Redesigning a minibinder against a DUF1499 protein

The target was a DUF1499 domain-containing protein from Alphaproteobacteria.

Target sequence: MIKDFPLDFARFTKIWKPNQFLVLPAGFAAQQKPDLEAGVFAASIAQVTEAWLEILRSQPRVSDIRQDEGQIEAIQRTPLVGFPDWITAMPVDLGAGKASICVFSRSKYGIRDMGVNEKRVRLWLALLAQKLPTGS

Starting binder: GKKKLTEKELKQLTKDIRDEFEYFKKLVENGFEDFESPEELYKLMKKAKEVLLKAIKKNKEAAKELGLKDELDEEAIKKEFDKLFEIFKKKNQ

Predicted complex (target, then binder):
Amino acid sequence: MIKDFPLDFARFTKIWKPNQFLVLPAGFAAQQKPDLEAGVFAASIAQVTEAWLEILRSQPRVSDIRQDEGQIEAIQRTPLVGFPDWITAMPVDLGAGKASICVFSRSKYGIRDMGVNEKRVRLWLALLAQKLPTGS
Amino acid sequence: GKKKLTEKELKQLTKDIRDEFEYFKKLVENGFEDFESPEELYKLMKKAKEVLLKAIKKNKEAAKELGLKDELDEEAIKKEFDKLFEIFKKKNQ
């Protein structure tokens, strides 16, 4: 069972379903392996947070943006019926002027998402990388 | 005001209808596992049917206005909705 928000990225375990996508920084201490490792940015967590919020506001049908305990969550809905996906992000301070990000994207209903959560997260991470200097 | 769809917008609407109808079918086939009750799923099914049927009619009207073929079979989709509601009823007997 997953707590909705804030999400404990270190301790939660997702139930295996193909309608979820998890990104963690390399070396992030978590109980589960991510689907993708996040890159490193030469930025503060405040800068990562603002860049993520700019991305959220730029994407279609994204709403219900909320922040708590350094996490950002939003809902993106399908164009017609409005089937919801939740996207939760937590910028992570790596020290030495560097940061990364945890992201968990998942559909509320069903088992399969036709790759939408993976496609969304890969797109949004690419947009984030365009906004922030690399830290590697 | 009333805005005519472009051909590109019509193709996108057709795709959205197909994608969301396919997702809806799989949701119903999986039952109410993701819901607190069968009543919650039923409410979503009614909303999805209403919204998708309206979108299908809009798609048909837009295709006619553009002189293009309607790529969606409204009557076949209506029959599929009937089948999906029967699946729900059988699972919740």
């Amino acid at each position: 069972m997953i707590k909705d928000f804030p999400l404990d990225f270190a301790r939660f375990t997702k139930i295996w379903k193909p309608n979820q996508f998890l990104v963690l920084p390399a070396g992030f201490a978590a109980q589960q392996k991510p689907d993708l490792e996040a890159g490193v940015f030469a930025a503060s967590i405040a800068q990562v947070t603002e860049a993520w919020l700019e991305i959220l506001r730029s994407q279609p049908r994204v709403s219900d943006i909320r922040q708590d305990e350094g996490q950002i969550e939003a809902i993106q809905r399908t164009p017609l019926v409005g089937f919801p996906d939740w996207i939760t992000a937590m910028p992570v301070d790596l020290g030495a002027g560097k940061a990364s990000i945890c992201v968990f994207s998942r559909s509320k209903y069903g088992i399969r998402d036709m790759g939408v959560n993976e496609k969304r997260v890969r797109l949004w991470l690419a947009l984030l990388a365009q906004k922030l200097p690399t830290g590697s | 005001g009333k805005k005519k769809l472009t051909e590109k917008e019509l193709k996108q609407l057709t795709k959205d209808i197909r994608d969301e109808f396919e997702y809806f079918k799989k949701l119903v086939e999986n039952g109410f596992e993701d819901f607190e009750s069968p009543e919650e799923l039923y409410k979503l099914m009614k909303k999805a049917k209403e919204v998708l049927l309206k979108a299908i009619k809009k798609n048909k009207e837009a295709a006619k206005e553009l002189g293009l073929k309607d790529e969606l079979d409204e009557e076949a989709i209506k029959k599929e909705f009937d089948k999906l509601f029967e699946i729900f009823k059988k699972k919740n007997q």

All structures and changes in binding described here were predicted by computation, and none was confirmed by measurement.

1. Following Y23→F and I77→M, the binder was predicted to bind about as strongly as the starting design, which remained the baseline. On binder helix 1, Y23 had rested against target F83 and hydrogen-bonded to the backbone of target Y109. Phenylalanine gave up that bond but packed against both rings, perhaps an even trade. Position 77, on helix 3, made no steady contact either way.

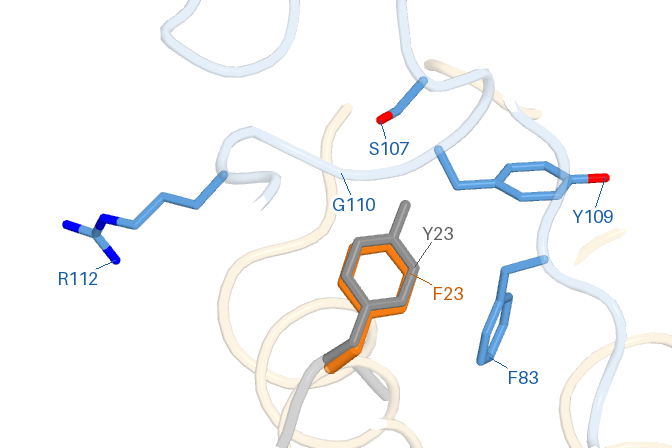
Y23→F near target F83 and Y109, with the old side chain gray, the new one orange and target residues blue. These views use one predicted model apiece and draw its polar contacts as dashes; only those that persist from model to model count as bonds in the text.

2. Pairing Y23→F with V51→I seemed not to matter for predicted binding. F23 again exchanged its hydrogen bond for ring packing. On helix 2, the slightly larger isoleucine met target L80 and V81 just as valine had.

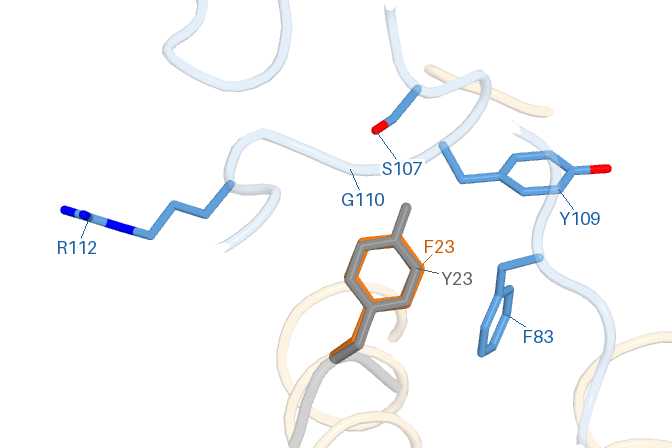
Y23→F beside target F83, Y109 and G110.

3. When Y23→L and V51→I entered the baseline, computed binding held steady. Leucine lost the bond to target Y109 and lay against target F83 and M114, while binder F24 and L44 came away from F83. I51 kept valine's partners. An aromatic ring at 23 was apparently dispensable at this stage.

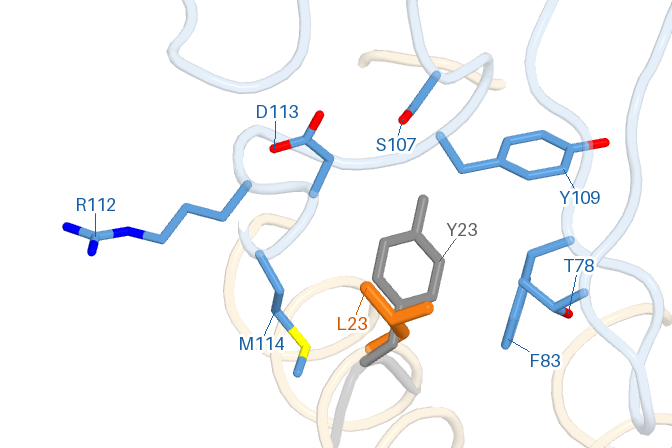
Y23→L among target F83, Y109 and M114.

4. For the L27→M, D34→S candidate, modelled binding stayed about the same. Methionine extended leucine's contact with target Y109 to F83 and G110. Serine lost the salt bridge to target K17 but still touched Y109 and hydrogen-bonded to the G110 backbone. Either the bridge mattered little or new packing offset it. Neither swap was kept.

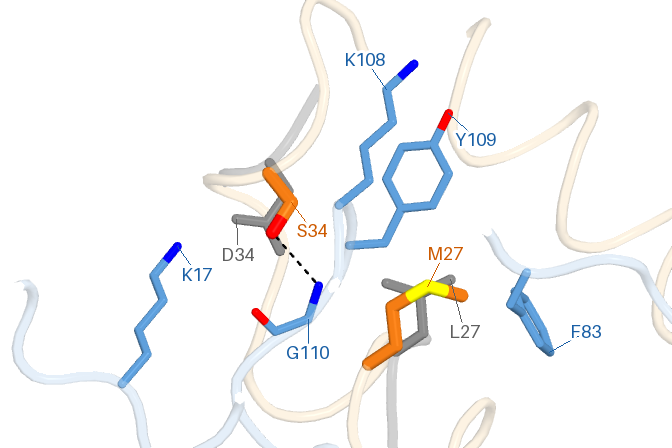
L27→M and D34→S with target K17, F83, Y109 and G110.

5. Following Y23→F and F35→A, the binder was predicted to bind more strongly, and this became the baseline. F23 packed against target F83 and Y109. In the binder's loop, alanine barely reached Y109, where F35 had packed. Binder E40 gained a hydrogen bond to Y109, and binder E36 a salt bridge to target K3. Removing the bulky ring may have let these acids approach, though neither swap was tested alone.

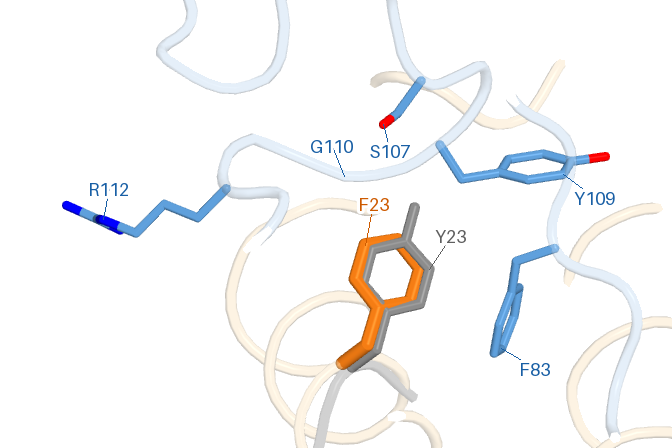
Y23→F next to target F83, Y109 and R112.

6. Together, E20→D and F23→M seemed to hurt predicted binding badly. Binder E20 had packed against target T78 and L80 while hydrogen-bonding to T78 and the L80 and V81 backbone. The shorter aspartate kept those bonds, but its packing moved to V81. Methionine held target F83 and lost Y109, and the new E36 and E40 interactions vanished. Either swap could have been responsible.

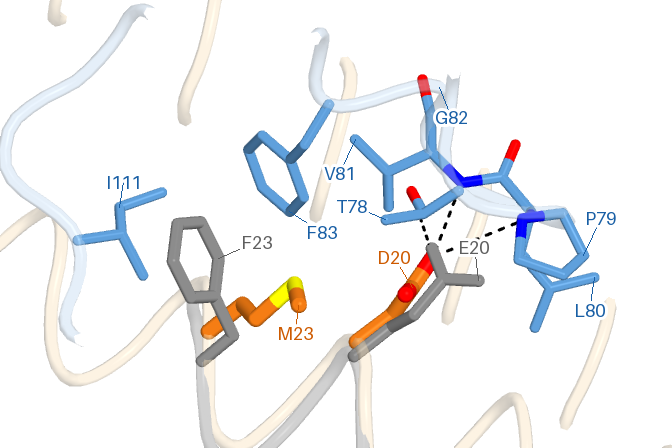
E20→D and F23→M with target T78, L80, V81 and F83.

7. When E20→L and E40→D were introduced, computed binding declined sharply. Leucine could make none of glutamate's hydrogen bonds and only grazed target V81. The binder shifted, and its D16 and I17 left target L80. D40, on helix 2, still bonded to target Y109 but lost a salt bridge to K108. With candidate 6, this suggested that position 20 needed both glutamate's reach and its carboxylate.

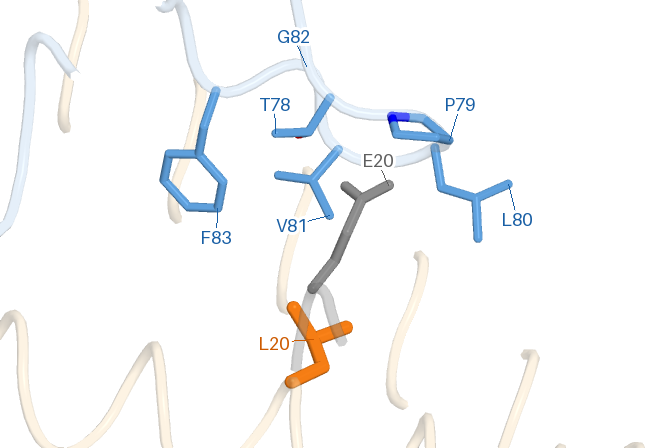
E20→L beside target T78, L80 and V81.

8. For V51→I with K91→R, modelled binding deteriorated. I51 still met target L80 and V81, and position 91, on helix 3, had no steady contact before or after. Binder D34 lost its packing on target Y109, and binder K47 its bond to the V81 backbone. The swapped residues' own contacts did not explain the decline.

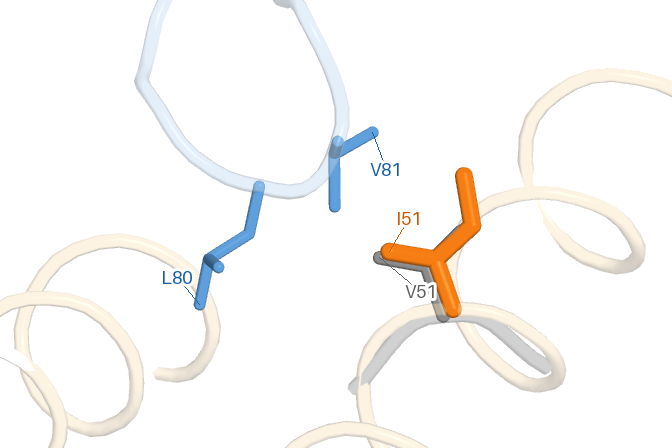
V51→I with target L80 and V81.

9. Following T14→V and K26→D, the binder was predicted to bind more strongly, and both swaps entered the baseline. Position 14 stayed clear of the target. K26, on helix 1, had only brushed target M114. Aspartate settled against target G110, I111 and R112, hydrogen-bonded to the backbone of the latter two and formed a salt bridge with R112. Binder D19 and F23 gained packing nearby. A short acid plausibly suited this loop's backbone amides and arginine better than a lysine did.

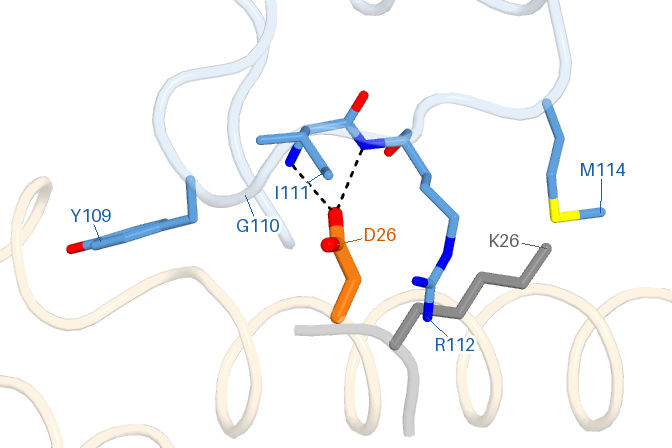
K26→D with target G110, I111, R112 and M114.

10. The pair F23→Y and D34→E seemed to hurt predicted binding. Tyrosine kept phenylalanine's packing on target T78, F83, D113 and M114 and added a hydrogen bond to the D113 backbone. Glutamate lost all of D34's contacts, with target K17, Y109 and G110. Since the smaller serine had been tolerated at 34, extra length was the likelier problem.

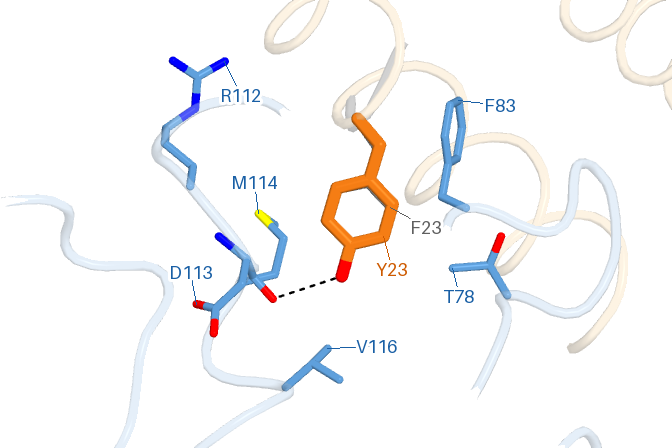
F23→Y among target T78, F83, D113 and M114.

11. When E22→A and A48→K were introduced, computed binding declined. Alanine largely gave up E22's contact with target M114. Lysine, on helix 2, touched target F83 as well as V81, but put a charge beside hydrophobic side chains. Binder E29, D34 and E40 also lost polar links to target R112, G110 and Y109, respectively. The cost could not be assigned to one swap.

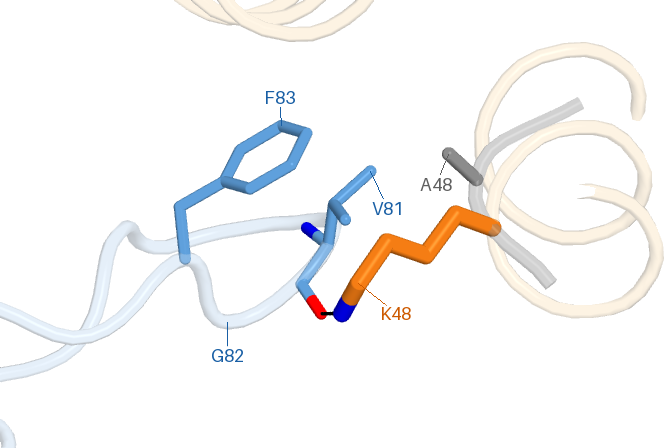
A48→K beside target V81, G82 and F83.

12. For V14→T with A35→F, modelled binding was essentially unchanged, so the baseline stood. Position 14 still made no steady contact. The restored F35 packed on target Y109, while binder E40 lost its bond there. Reverting both positions at no apparent cost pointed to D26 as the source of candidate 9's gain, and showed that alanine at 35 was not essential here.

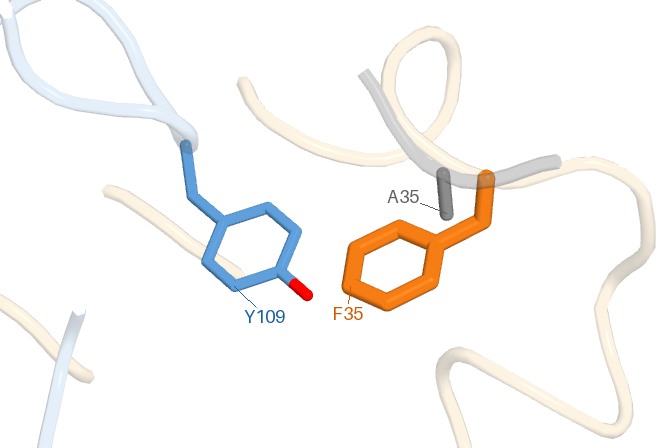
A35→F next to target Y109.

13. Following E29→Q and A55→G, the binder was predicted to bind about as strongly as before. Neutral glutamine lost the salt bridge to target R112, and binder D26 lost its own too. Glycine gave up only a faint contact with target L80. Charge pairing with R112 therefore looked expendable.

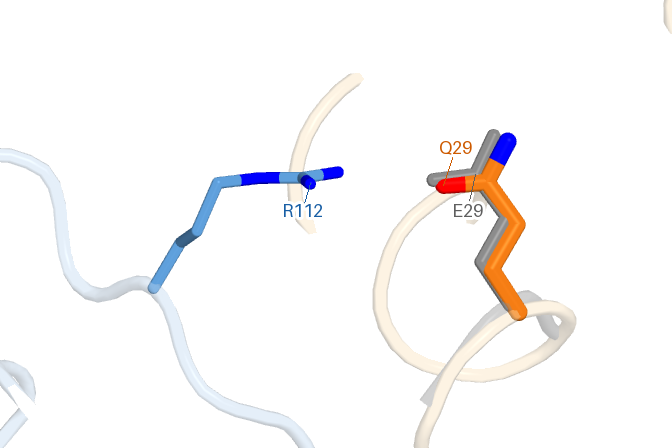
E29→Q next to target R112.

14. Combining F23→K and D26→N seemed to hurt predicted binding. Lysine stayed against target T78 and F83 but lost D113 and M114. Asparagine, although aspartate's size, barely reached target G110 through R112, losing the backbone bonds and the salt bridge. The carboxylate may have been needed to hold that loop, though lysine could share the blame.

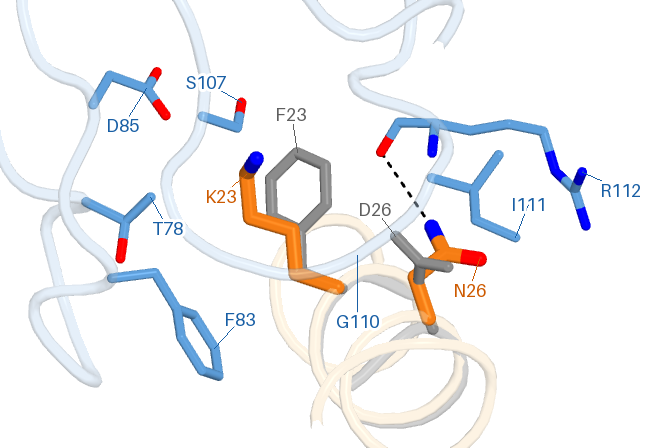
F23→K and D26→N with target T78, F83, G110, I111 and R112.

15. When F23→Y and A48→G were introduced, computed binding held steady, and neither was kept. Tyrosine again added a bond to the target D113 backbone, while glycine loosened the contact with target V81. Tyrosine's tolerance here strengthened the case against D34→E in candidate 10.

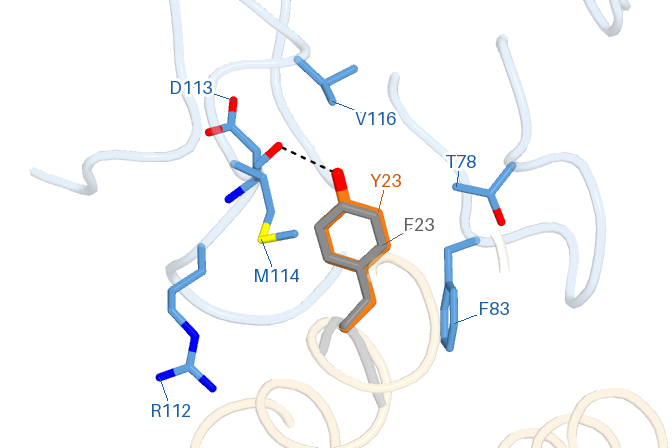
F23→Y with target F83, D113 and M114.

16. For V51→I with I77→M, modelled binding stayed about the same. I51 retained target L80 and V81, and M77 remained off the interface. Binder E40 and L44 lost contacts with target Y109 and F83, respectively, at no evident cost.

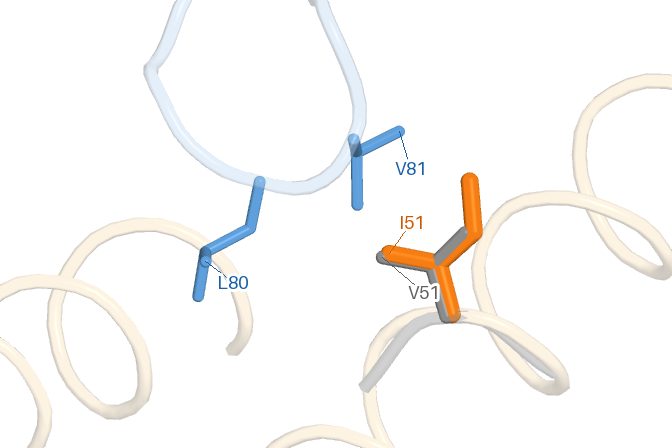
V51→I against target L80 and V81.

17. Following D26→E and L52→Q, the binder was predicted to bind more weakly. Glutamate kept the salt bridge to target R112 but lost the backbone bonds and the packing on G110 and I111. Binder F23 left target T78, D113 and M114 for Y109. On helix 2, polar glutamine only skimmed target V81, where leucine had packed. Either loss could have mattered, but charge alone did not reproduce aspartate's fit.

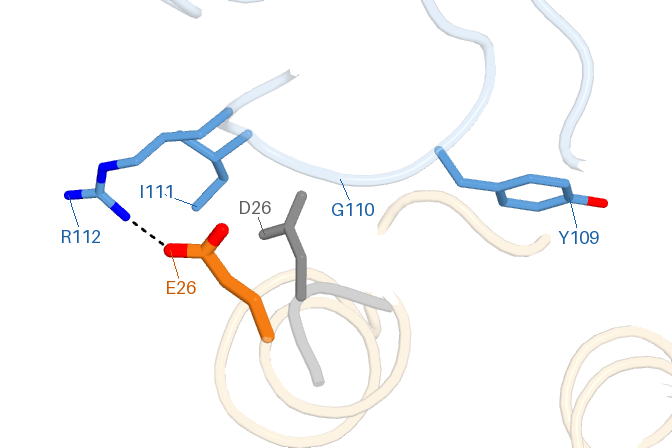
D26→E beside target G110, I111 and R112.

The best design overall was candidate 9, which carried T14→V, Y23→F, K26→D and F35→A. It had a confidently modelled interface and was predicted to bind better than the start.

Final binder: GKKKLTEKELKQLVKDIRDEFEFFKDLVENGFEDAESPEELYKLMKKAKEVLLKAIKKNKEAAKELGLKDELDEEAIKKEFDKLFEIFKKKNQ

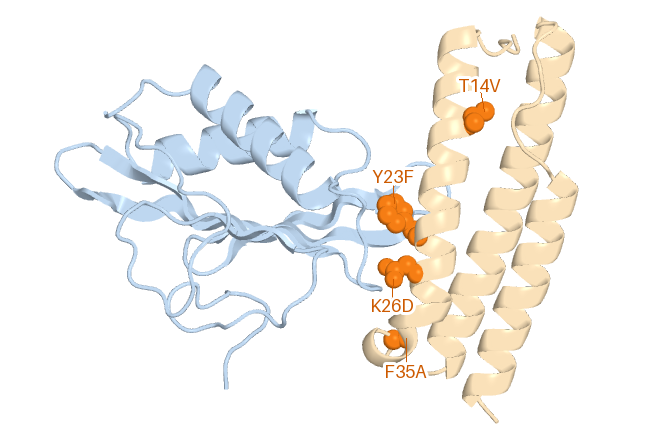
The final complex, with the target pale blue, the binder pale orange and side chains that differ from the start as orange spheres.

The predictions favored a binder that held two target loops by their backbones: glutamate at 20 for T78, L80 and V81, and aspartate at 26 for I111 and R112. Between these, phenylalanine or tyrosine at 23 covered target F83 and M114. A short polar residue at 34 reached target G110. Binder L13, I17, A48, V51 and L52 formed a nonpolar surface for target L80 and V81, while binder L27 and L44 met target Y109.

Salt bridges to target R112 seemed to matter less than backbone hydrogen bonds, and isoleucine at 51 offered no predicted gain. With the caveat that every swap came in a pair, the predictions argued most strongly against shortening E20 or making it nonpolar. They also disfavored lengthening or neutralizing D26, lengthening D34, putting methionine or lysine at 23, and placing lysine at 48 or glutamine at 52.